# Reshaping a minibinder against a DUF6984 protein

A tryptophan on one of the target's strands offers a binder both a broad aromatic face and a hydrogen-bond donor. Around it lie nonpolar side chains, acidic residues and a loop bearing a phenylalanine. The target is a DUF6984 domain-containing protein from Gammaproteobacteria, and the binder is an 87-residue minibinder that meets it through helices 1 and 3.

Target sequence: MRSPSSKEVQILSLLLKKAGLDFCATTLEVEPMNDGRMGSLKIGKNHELRSFGSQVAEEQYTDNDGVPFIASLYLDKEGMPYELDIWKVDFSETEVLNGNS

Starting binder: NSFKEENERRVKELNAMLYILVVEFEGKPKEAIQEYVEKIKKLIGKIVFEEYIKQGFIRKYTRKAAASKNPALAEGLLEVVAVLEAQ

Backbone model:
């Protein structure tokens, strides 16, 4: 687990606000998923012991290569942040999340 | 164009069709959903998936099925997931 990067914080903070949730993105612990470097994250400890509950927010972004991606915030069944899903429409690496930005 | 390029085009087409299913079919009747799902299943049969892409589709659409308030849409999405898992 690690702290989120600056760009990850920006995306998570927007989604938390859209969902009306009072979590601070900088205090979340994250772990990258094996998704071809699109940038999806597991959120919080014991992810394997927790279950998907709901999608509570999403937002569309345009990556540096001009290709759109959708960021979605998921909660577990207890209502805690669970996953950040990054879904780039051509499945390429998400440059804004993997570069020196 | 190579087989790789045609296969990549089909993966992008699959992504677009699944996006439409999720966004536009939440309020549709079962028969319309089933007809569209059959088109998606036929397209999947033409694709050779890289494992991380297949797992990405499975994860995303399993979650969309769980979030859907339309039982027929949820069932259709899980049917698509089952076909992907069989690849």
């Amino acid at each position: 687990m690690r702290s989120p990067s600056s760009k990850e914080v920006q995306i998570l903070s927007l989604l938390l606000k859209k969902a009306g949730l009072d979590f601070c993105a900088t205090t979340l612990e994250v772990e990258p998923m094996n998704d071809g470097r699109m940038g999806s994250l597991k959120i919080g400890k014991n992810h394997e012991l927790r279950s998907f509950g709901s999608q509570v927010a999403e937002e569309q972004y345009t990556d540096n290569d001009g290709v759109p991606f959708i960021a979605s915030l998921y909660l577990d069944k207890e209502g805690m942040p669970y996953e950040l899903d990054i879904w780039k429409v051509d499945f390429s690496e998400t440059e804004v999340l993997n570069g020196n930005s | 164009n190579s087989f790789k390029e045609e296969n990549e085009r089909r993966v992008k087409e699959l992504n677009a069709m699944l996006y439409i299913l999720v966004v536009e079919f939440e309020g549709k009747p079962k028969e319309a959903i089933q007809e569209y799902v059959e088109k998606i299943k036929k397209l999947i049969g033409k694709i050779v998936f890289e494992e991380y892409i297949k797992q990405g589709f499975i994860r995303k659409y399993t979650r969309k099925a769980a979030a859907s308030k339309n039982p027929a849409l949820a069932e259709g999405l899980l049917e698509v997931v089952a076909v992907l898992e069989a690849q």

All structures and binding effects described here are computed, not measured. Each mutant carries substitutions in the binder and is compared with the parent, the best design so far.

## Y52L+R59F

On helix 3, Y52 rests against target D35 and G36, while R59 touches target M33 and forms a salt bridge with E83. Replacing both is expected to hurt. The mutant cannot be placed reliably, but losing a ring and a charge pair is a plausible cost. The starting design remains the parent.

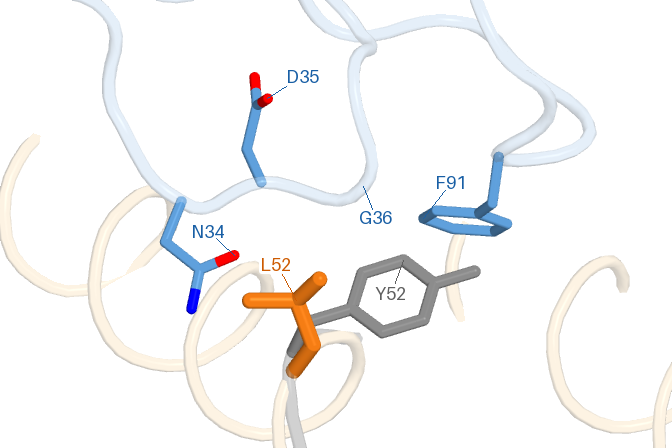
Y52L laid onto the parent's pose near target N34, D35, G36 and F91, with the old side chain gray, the new one orange and target residues blue. Only one of the repeated predictions is pictured each time, with dashes for its possible hydrogen bonds; the text counts only contacts that most of the models share.

## F57W+K60L

Binder F57 lies against target W87 and F91, and binder K60 pairs with target D85 while leaning on W87. The mutant is predicted to be neutral, so the parent stays. W57 keeps only target F91, and L60 only W87. Elsewhere, binder K64 gains a hydrogen bond to target S72, while helix 1 loses contacts with D90 and F91. Gains may offset losses, including the missing salt bridge.

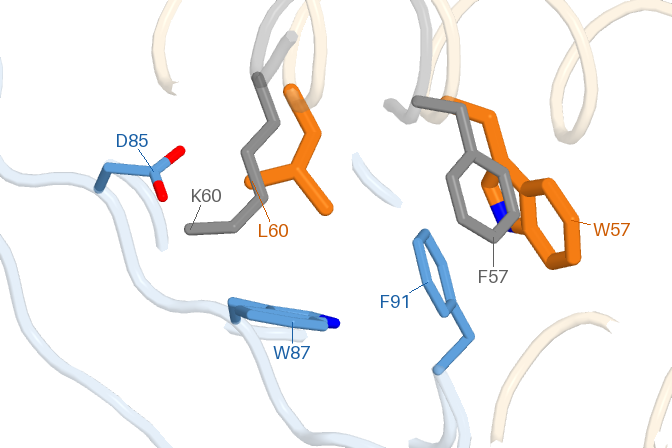
K60L and F57W beside target D85, W87 and F91.

## F57W+R63L

The same change at F57 now accompanies replacement of R63, which lies on target F52 and Y74 and pairs with E83. The result is computed to be unfavorable, with no dependable pose. Because F57W appears in a neutral mutant, suspicion falls on leucine, which lacks arginine's reach and charge.

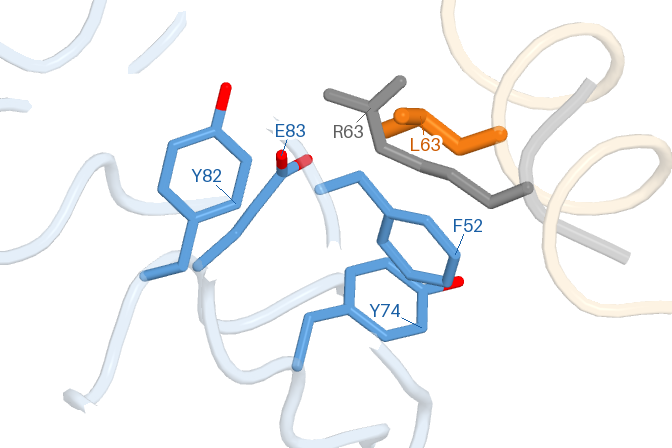
R63L among target F52, Y74, Y82 and E83.

## K60Q+K64Y

Binder K60 pairs with target D85, and binder K64 pairs with target E58 while hydrogen-bonding to Q55. Exchanging both lysines is predicted to be strongly deleterious. The new contacts are uncertain, but removing two positive charges probably spoils the match to this acidic surface.

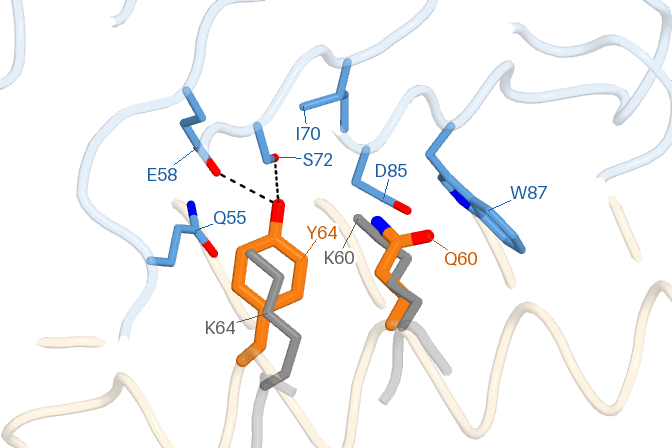
K64Y and K60Q with target Q55, E58, D85 and W87.

## V23T+G56D

V23, on helix 1, has no consistent target contact, and G56, on helix 3, only grazes target W87. These substitutions are expected to help, and the mutant becomes the parent.

T23 brushes target I70, and D56 meets target D35. Binder K64 gains a hydrogen bond to target S72 and binder A67 reaches Q55, while binder Y52 leaves target D35 and G36. Neighboring aspartates would ordinarily repel, so the benefit may come from a shift in how the binder sits.

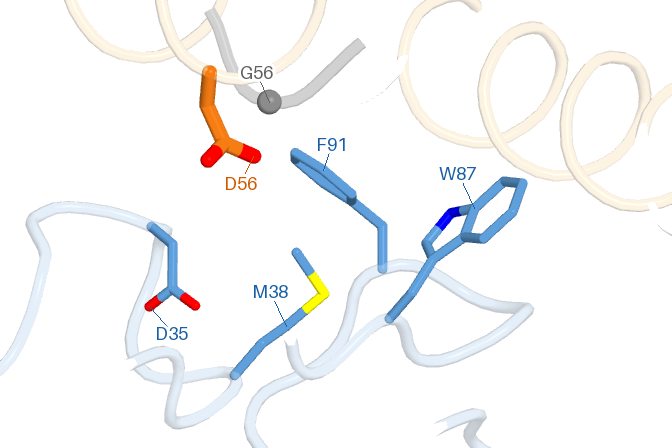
G56D near target D35, M38, W87 and F91.

## N15W+Y52S

N15, on helix 1, hydrogen-bonds to target W87 and the backbone of K88 and V89, and touches F91. Binder Y52 now rests on target N34. The prediction for this pair is deleterious. W15 touches target W87 and F91 without the hydrogen bonds, S52 finds no lasting partner, and binder V11 and F57 lose F91. Bulk seems a poor substitute for a well-placed amide.

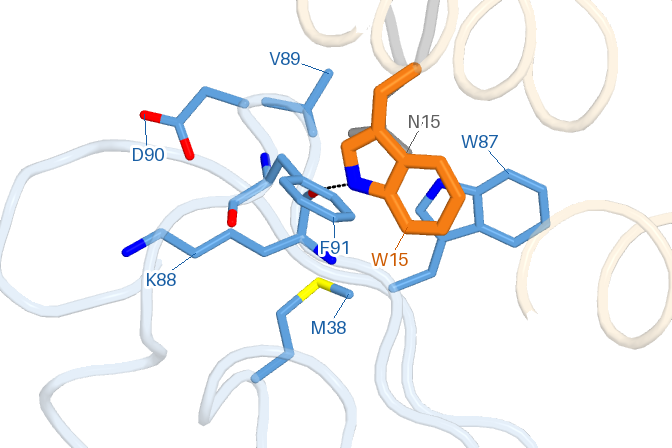
N15W beside target W87, K88, V89 and F91.

## Y52W+K64M

Binder Y52 touches target N34, while binder K64 links target Q55, S72 and E58 and lies against W87. Changing them is computed to be unfavorable. W52 spreads across target N34, D35, G36 and F91, but M64 retains only W87. The wider packing apparently cannot repay the loss of lysine's polar interactions.

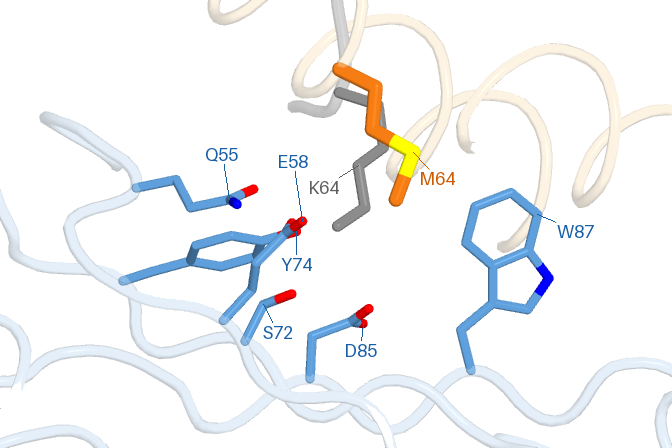
K64M with target Q55, E58, S72 and W87.

## N15I+Y52E

This mutant replaces the N15 amide, bonded to target W87 and nearby backbone, and the Y52 ring on target N34. It is expected to hurt, and its placement is unresolved. Isoleucine's side chain cannot hydrogen-bond, and glutamate may be unwelcome near target D35.

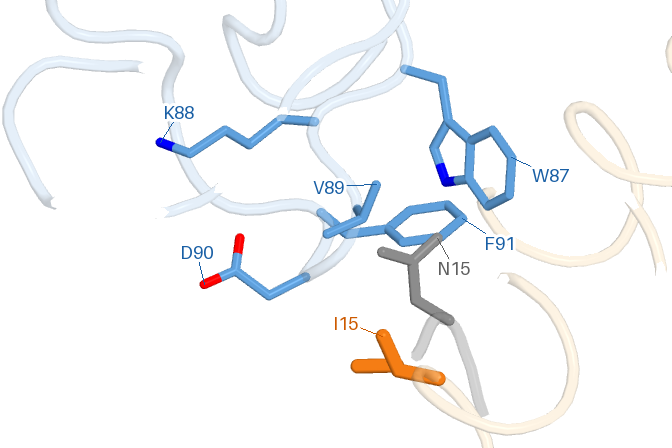
N15I near target W87, K88, V89 and F91.

## K12L+R59Y

Both residues make only glancing contacts in this parent, K12 with target D90 and F91, and R59 with target M33 and E83. The substitutions are predicted to be highly deleterious. No trustworthy pose emerges. Such light contacts hardly explain the loss, though positive charges can attract an acidic surface from a distance.

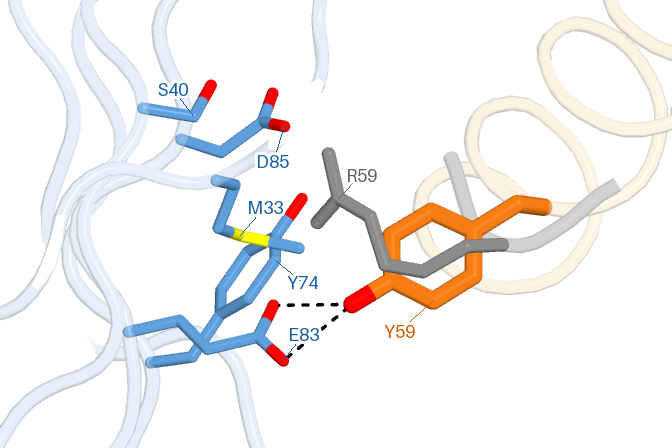
R59Y among target M33, Y74, E83 and D85.

## R59Y+R63M

Binder R59 skims target M33 and E83, and R63, a helical turn away, engages target F52, Y74 and E83. Removing both arginines is expected to hurt badly. The model settles on no clear arrangement; a likely cause is that target E83 loses both positive neighbors.

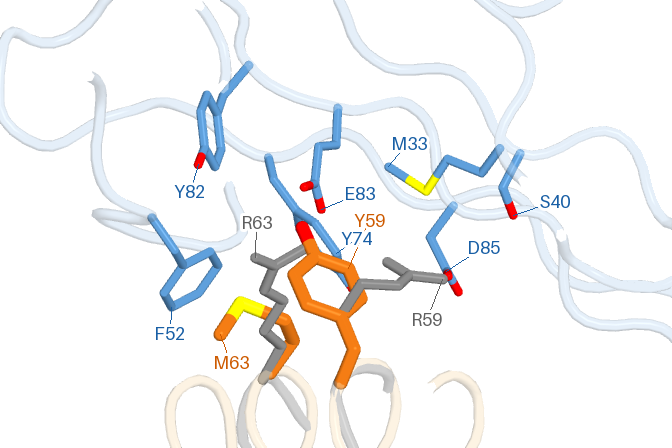
R63M and R59Y laid onto the parent's pose, with target M33, F52, Y74 and E83.

## Y19R+R63K

Y19, on helix 1, covers target I70, W87 and V89, while R63 spans target F52, Y74 and E83. This combination is computed to be very unfavorable, and its contacts cannot be assigned. Arginine would bring charge onto a nonpolar patch, and lysine lacks the flat guanidinium group that suits aromatic rings. Either could contribute.

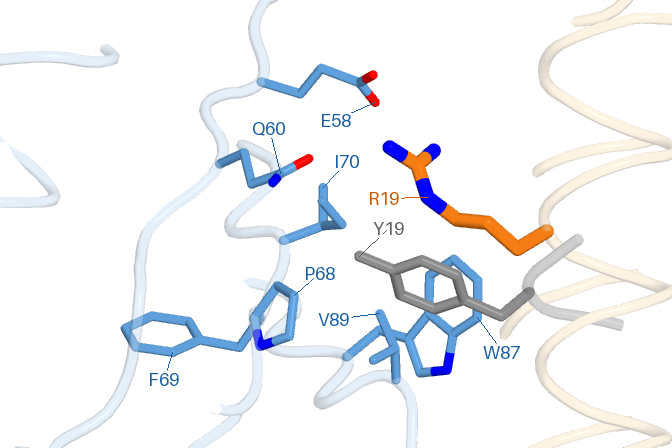
Y19R near target I70, W87 and V89.

## L18Y+K64H

L18, on helix 1, just reaches target W87, and K64 bonds to target Q55, S72 and E58. A strongly deleterious effect is predicted, without a reliable structure to explain it. Histidine is shorter than lysine and mostly uncharged, and tyrosine may crowd the target tryptophan.

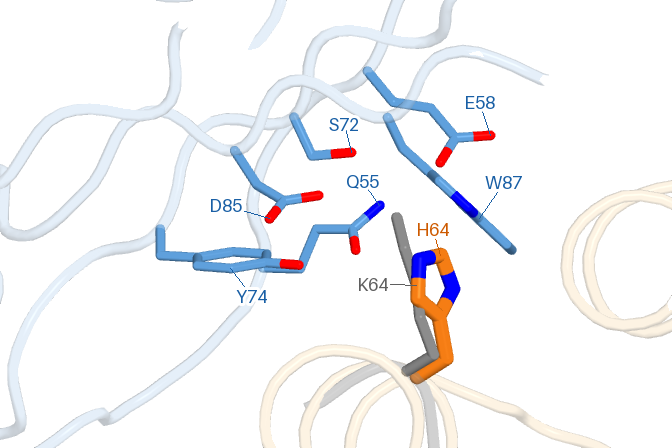
K64H laid onto the parent's pose beside target Q55, E58, S72 and W87.

## L18M+Y19F

Binder L18 sits at the fringe of target W87, and its neighbor Y19 lies over target I70, W87 and V89. The pair is predicted to be strongly beneficial, and this mutant takes over as parent.

M18 now packs against target W87, while F19 keeps the tyrosine's partners. Flexible, unbranched methionine may follow the indole surface better than leucine, although the effects of the two substitutions are not separated.

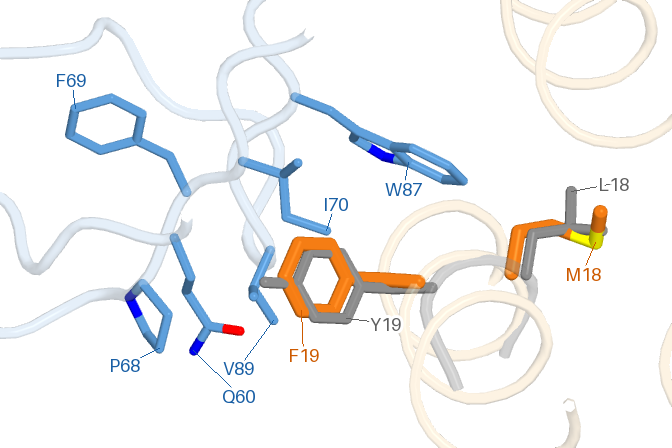
Y19F and L18M with target I70, W87 and V89.

## V11P+F57Y

V11 and F57 approach target F91 from different binder helices. Substituting both is expected to hurt severely. Y57 still touches the ring, but P11 does not. Binder N15 loses its hydrogen bonds to target W87, K88 and V89, even as binder K60 gains packing on M38 and F91. Proline may distort helix 1 and displace N15 a turn away.

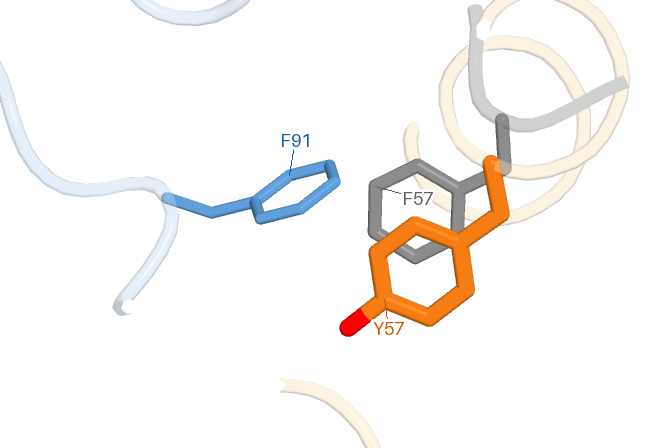
F57Y beside target F91.

## F19Y+K60M

Binder F19 covers target I70, W87 and V89. Binder K60 pairs with target D85, hydrogen-bonds to the I86 backbone and lies along W87. The mutant is computed to be unfavorable. Y19 adds a hydrogen bond to target Q60 and contacts with P68 and F69, but M60 keeps only target W87. The lost polar interactions probably outweigh these additions.

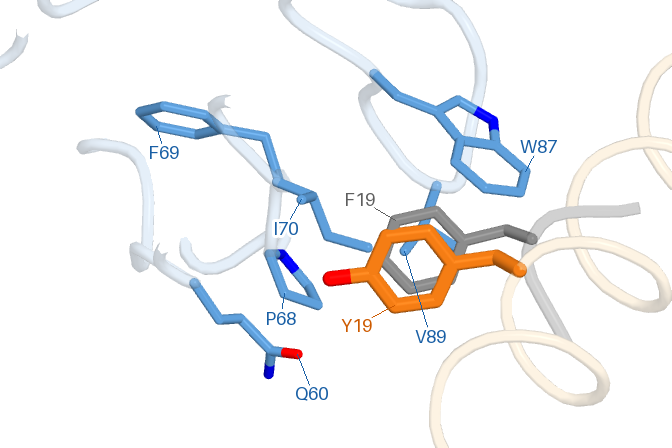
F19Y among target Q60, P68, F69 and I70.

## K12R+F19Y

Binder K12 lightly touches target V89, D90 and F91, and binder F19 rests on target I70, W87 and V89. Together the substitutions are computed to be favorable, and both pass into the new parent.

R12 settles against target F91, perhaps because guanidinium suits an aromatic face, and Y19 keeps the same patch. F19Y thus appears in both a gain and a loss, suggesting that its companion substitution makes the difference.

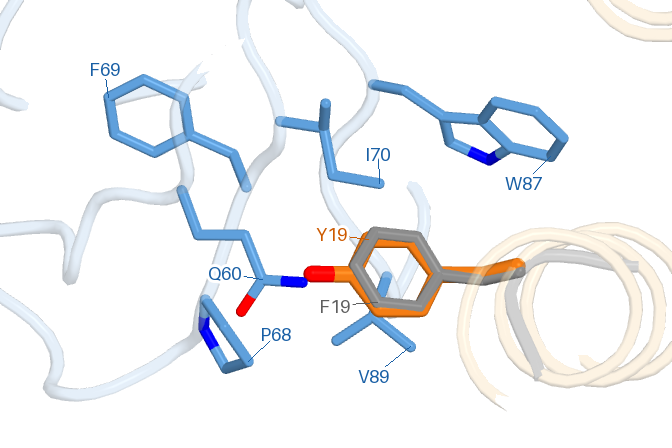
F19Y beside target I70, W87 and V89.

## Y52E+I53T

These helix 3 neighbors touch different target loops, Y52 at N34 and I53 at F91. Their replacement is predicted to be deleterious. Neither new side chain holds a contact, binder V11 and R12 lose target F91, and binder D56 leaves target D35. The larger, less polar originals may help seat this end of the binder.

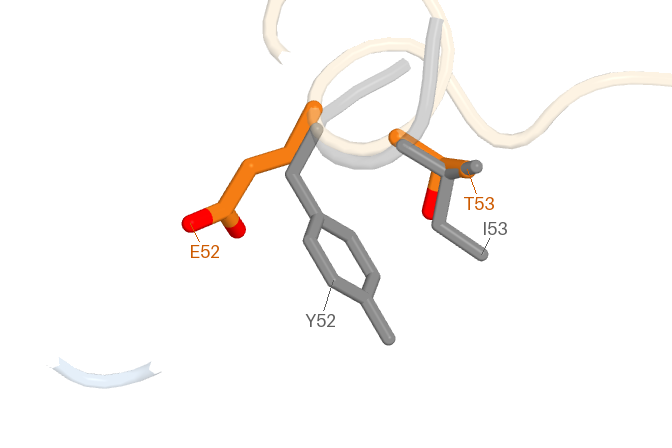
Y52E and I53T with the parent laid onto the new pose and no target residue close enough to draw.

## K60F+R63K

Binder K60 engages target D85, I86 and W87, while binder R63 engages target F52, Y74 and E83. This pair is expected to hurt greatly. K63 preserves the arginine's partners, whereas F60 touches target D85 and W87 without polar bonds. Binder R12 and I53 lose target F91, and binder Y52 loses N34. A rigid ring beside the target aspartate may unseat the interface.

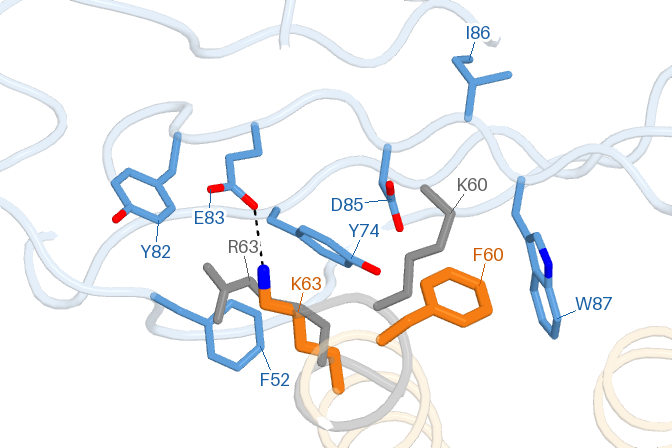
K60F and R63K with target F52, Y74, E83, D85 and W87.

## Y52V+K60E

In the parent, Y52 meets target N34, and K60 bonds to target D85 and the I86 backbone. The computed effect is unfavorable, leaving the parent in place. V52 makes no steady contact, and E60 stays on target W87 but puts a negative charge near D85. Binder V11 and I53 also lose target F91. Repulsion and lost packing probably both contribute.

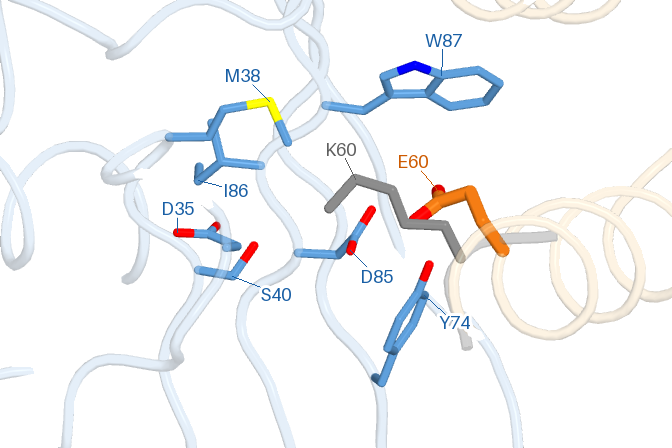
K60E near target D85, I86 and W87.

## K12R+L18M+V23T+G56D

The best design carries these four substitutions, with position 19 back to tyrosine. It is predicted to be far more favorable than the start, and its interface is modelled with confidence.

Final binder: NSFKEENERRVRELNAMMYILVTEFEGKPKEAIQEYVEKIKKLIGKIVFEEYIKQDFIRKYTRKAAASKNPALAEGLLEVVAVLEAQ

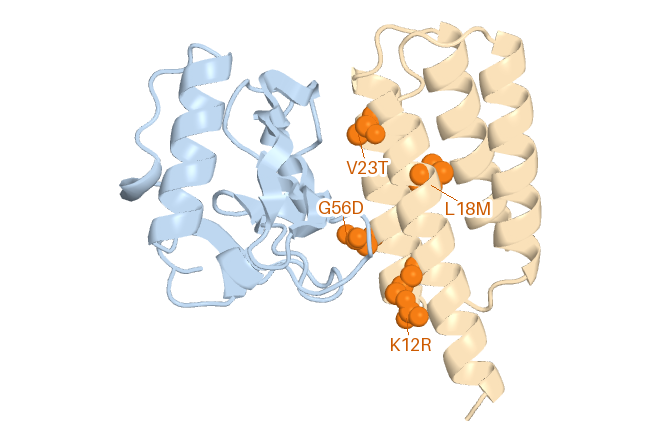
The whole final complex, with the target pale blue, the binder pale orange and side chains that differ from the start as orange spheres.

## What this target wants

The predictions favor close packing around target W87 and F91. Binder M18, Y19, V22 and Y61 cover the tryptophan, and binder V11, R12, I53 and F57 surround the phenylalanine. Position 19 accepts tyrosine or phenylalanine, while position 15 appears to need asparagine's compact, hydrogen-bonding amide. At the margins, the favored binder places T23 on target I70, Y52 on N34 and D56 on D35.

Along helix 3, the predictions favor long, positive side chains: R59 and R63 toward target E83, K60 toward D85, and K64 toward E58. These also pack against nonpolar target groups, so shape probably matters alongside charge.

The predictions discourage removing those charges, with F57W+K60L the one neutral exception. They also disfavor mutants with proline at binder position 11, nonpolar residues at 15, arginine at 19 or any tested replacement of Y52, even one that adds contacts. Since every substitution is tested with a partner, these preferences for individual positions remain inferences.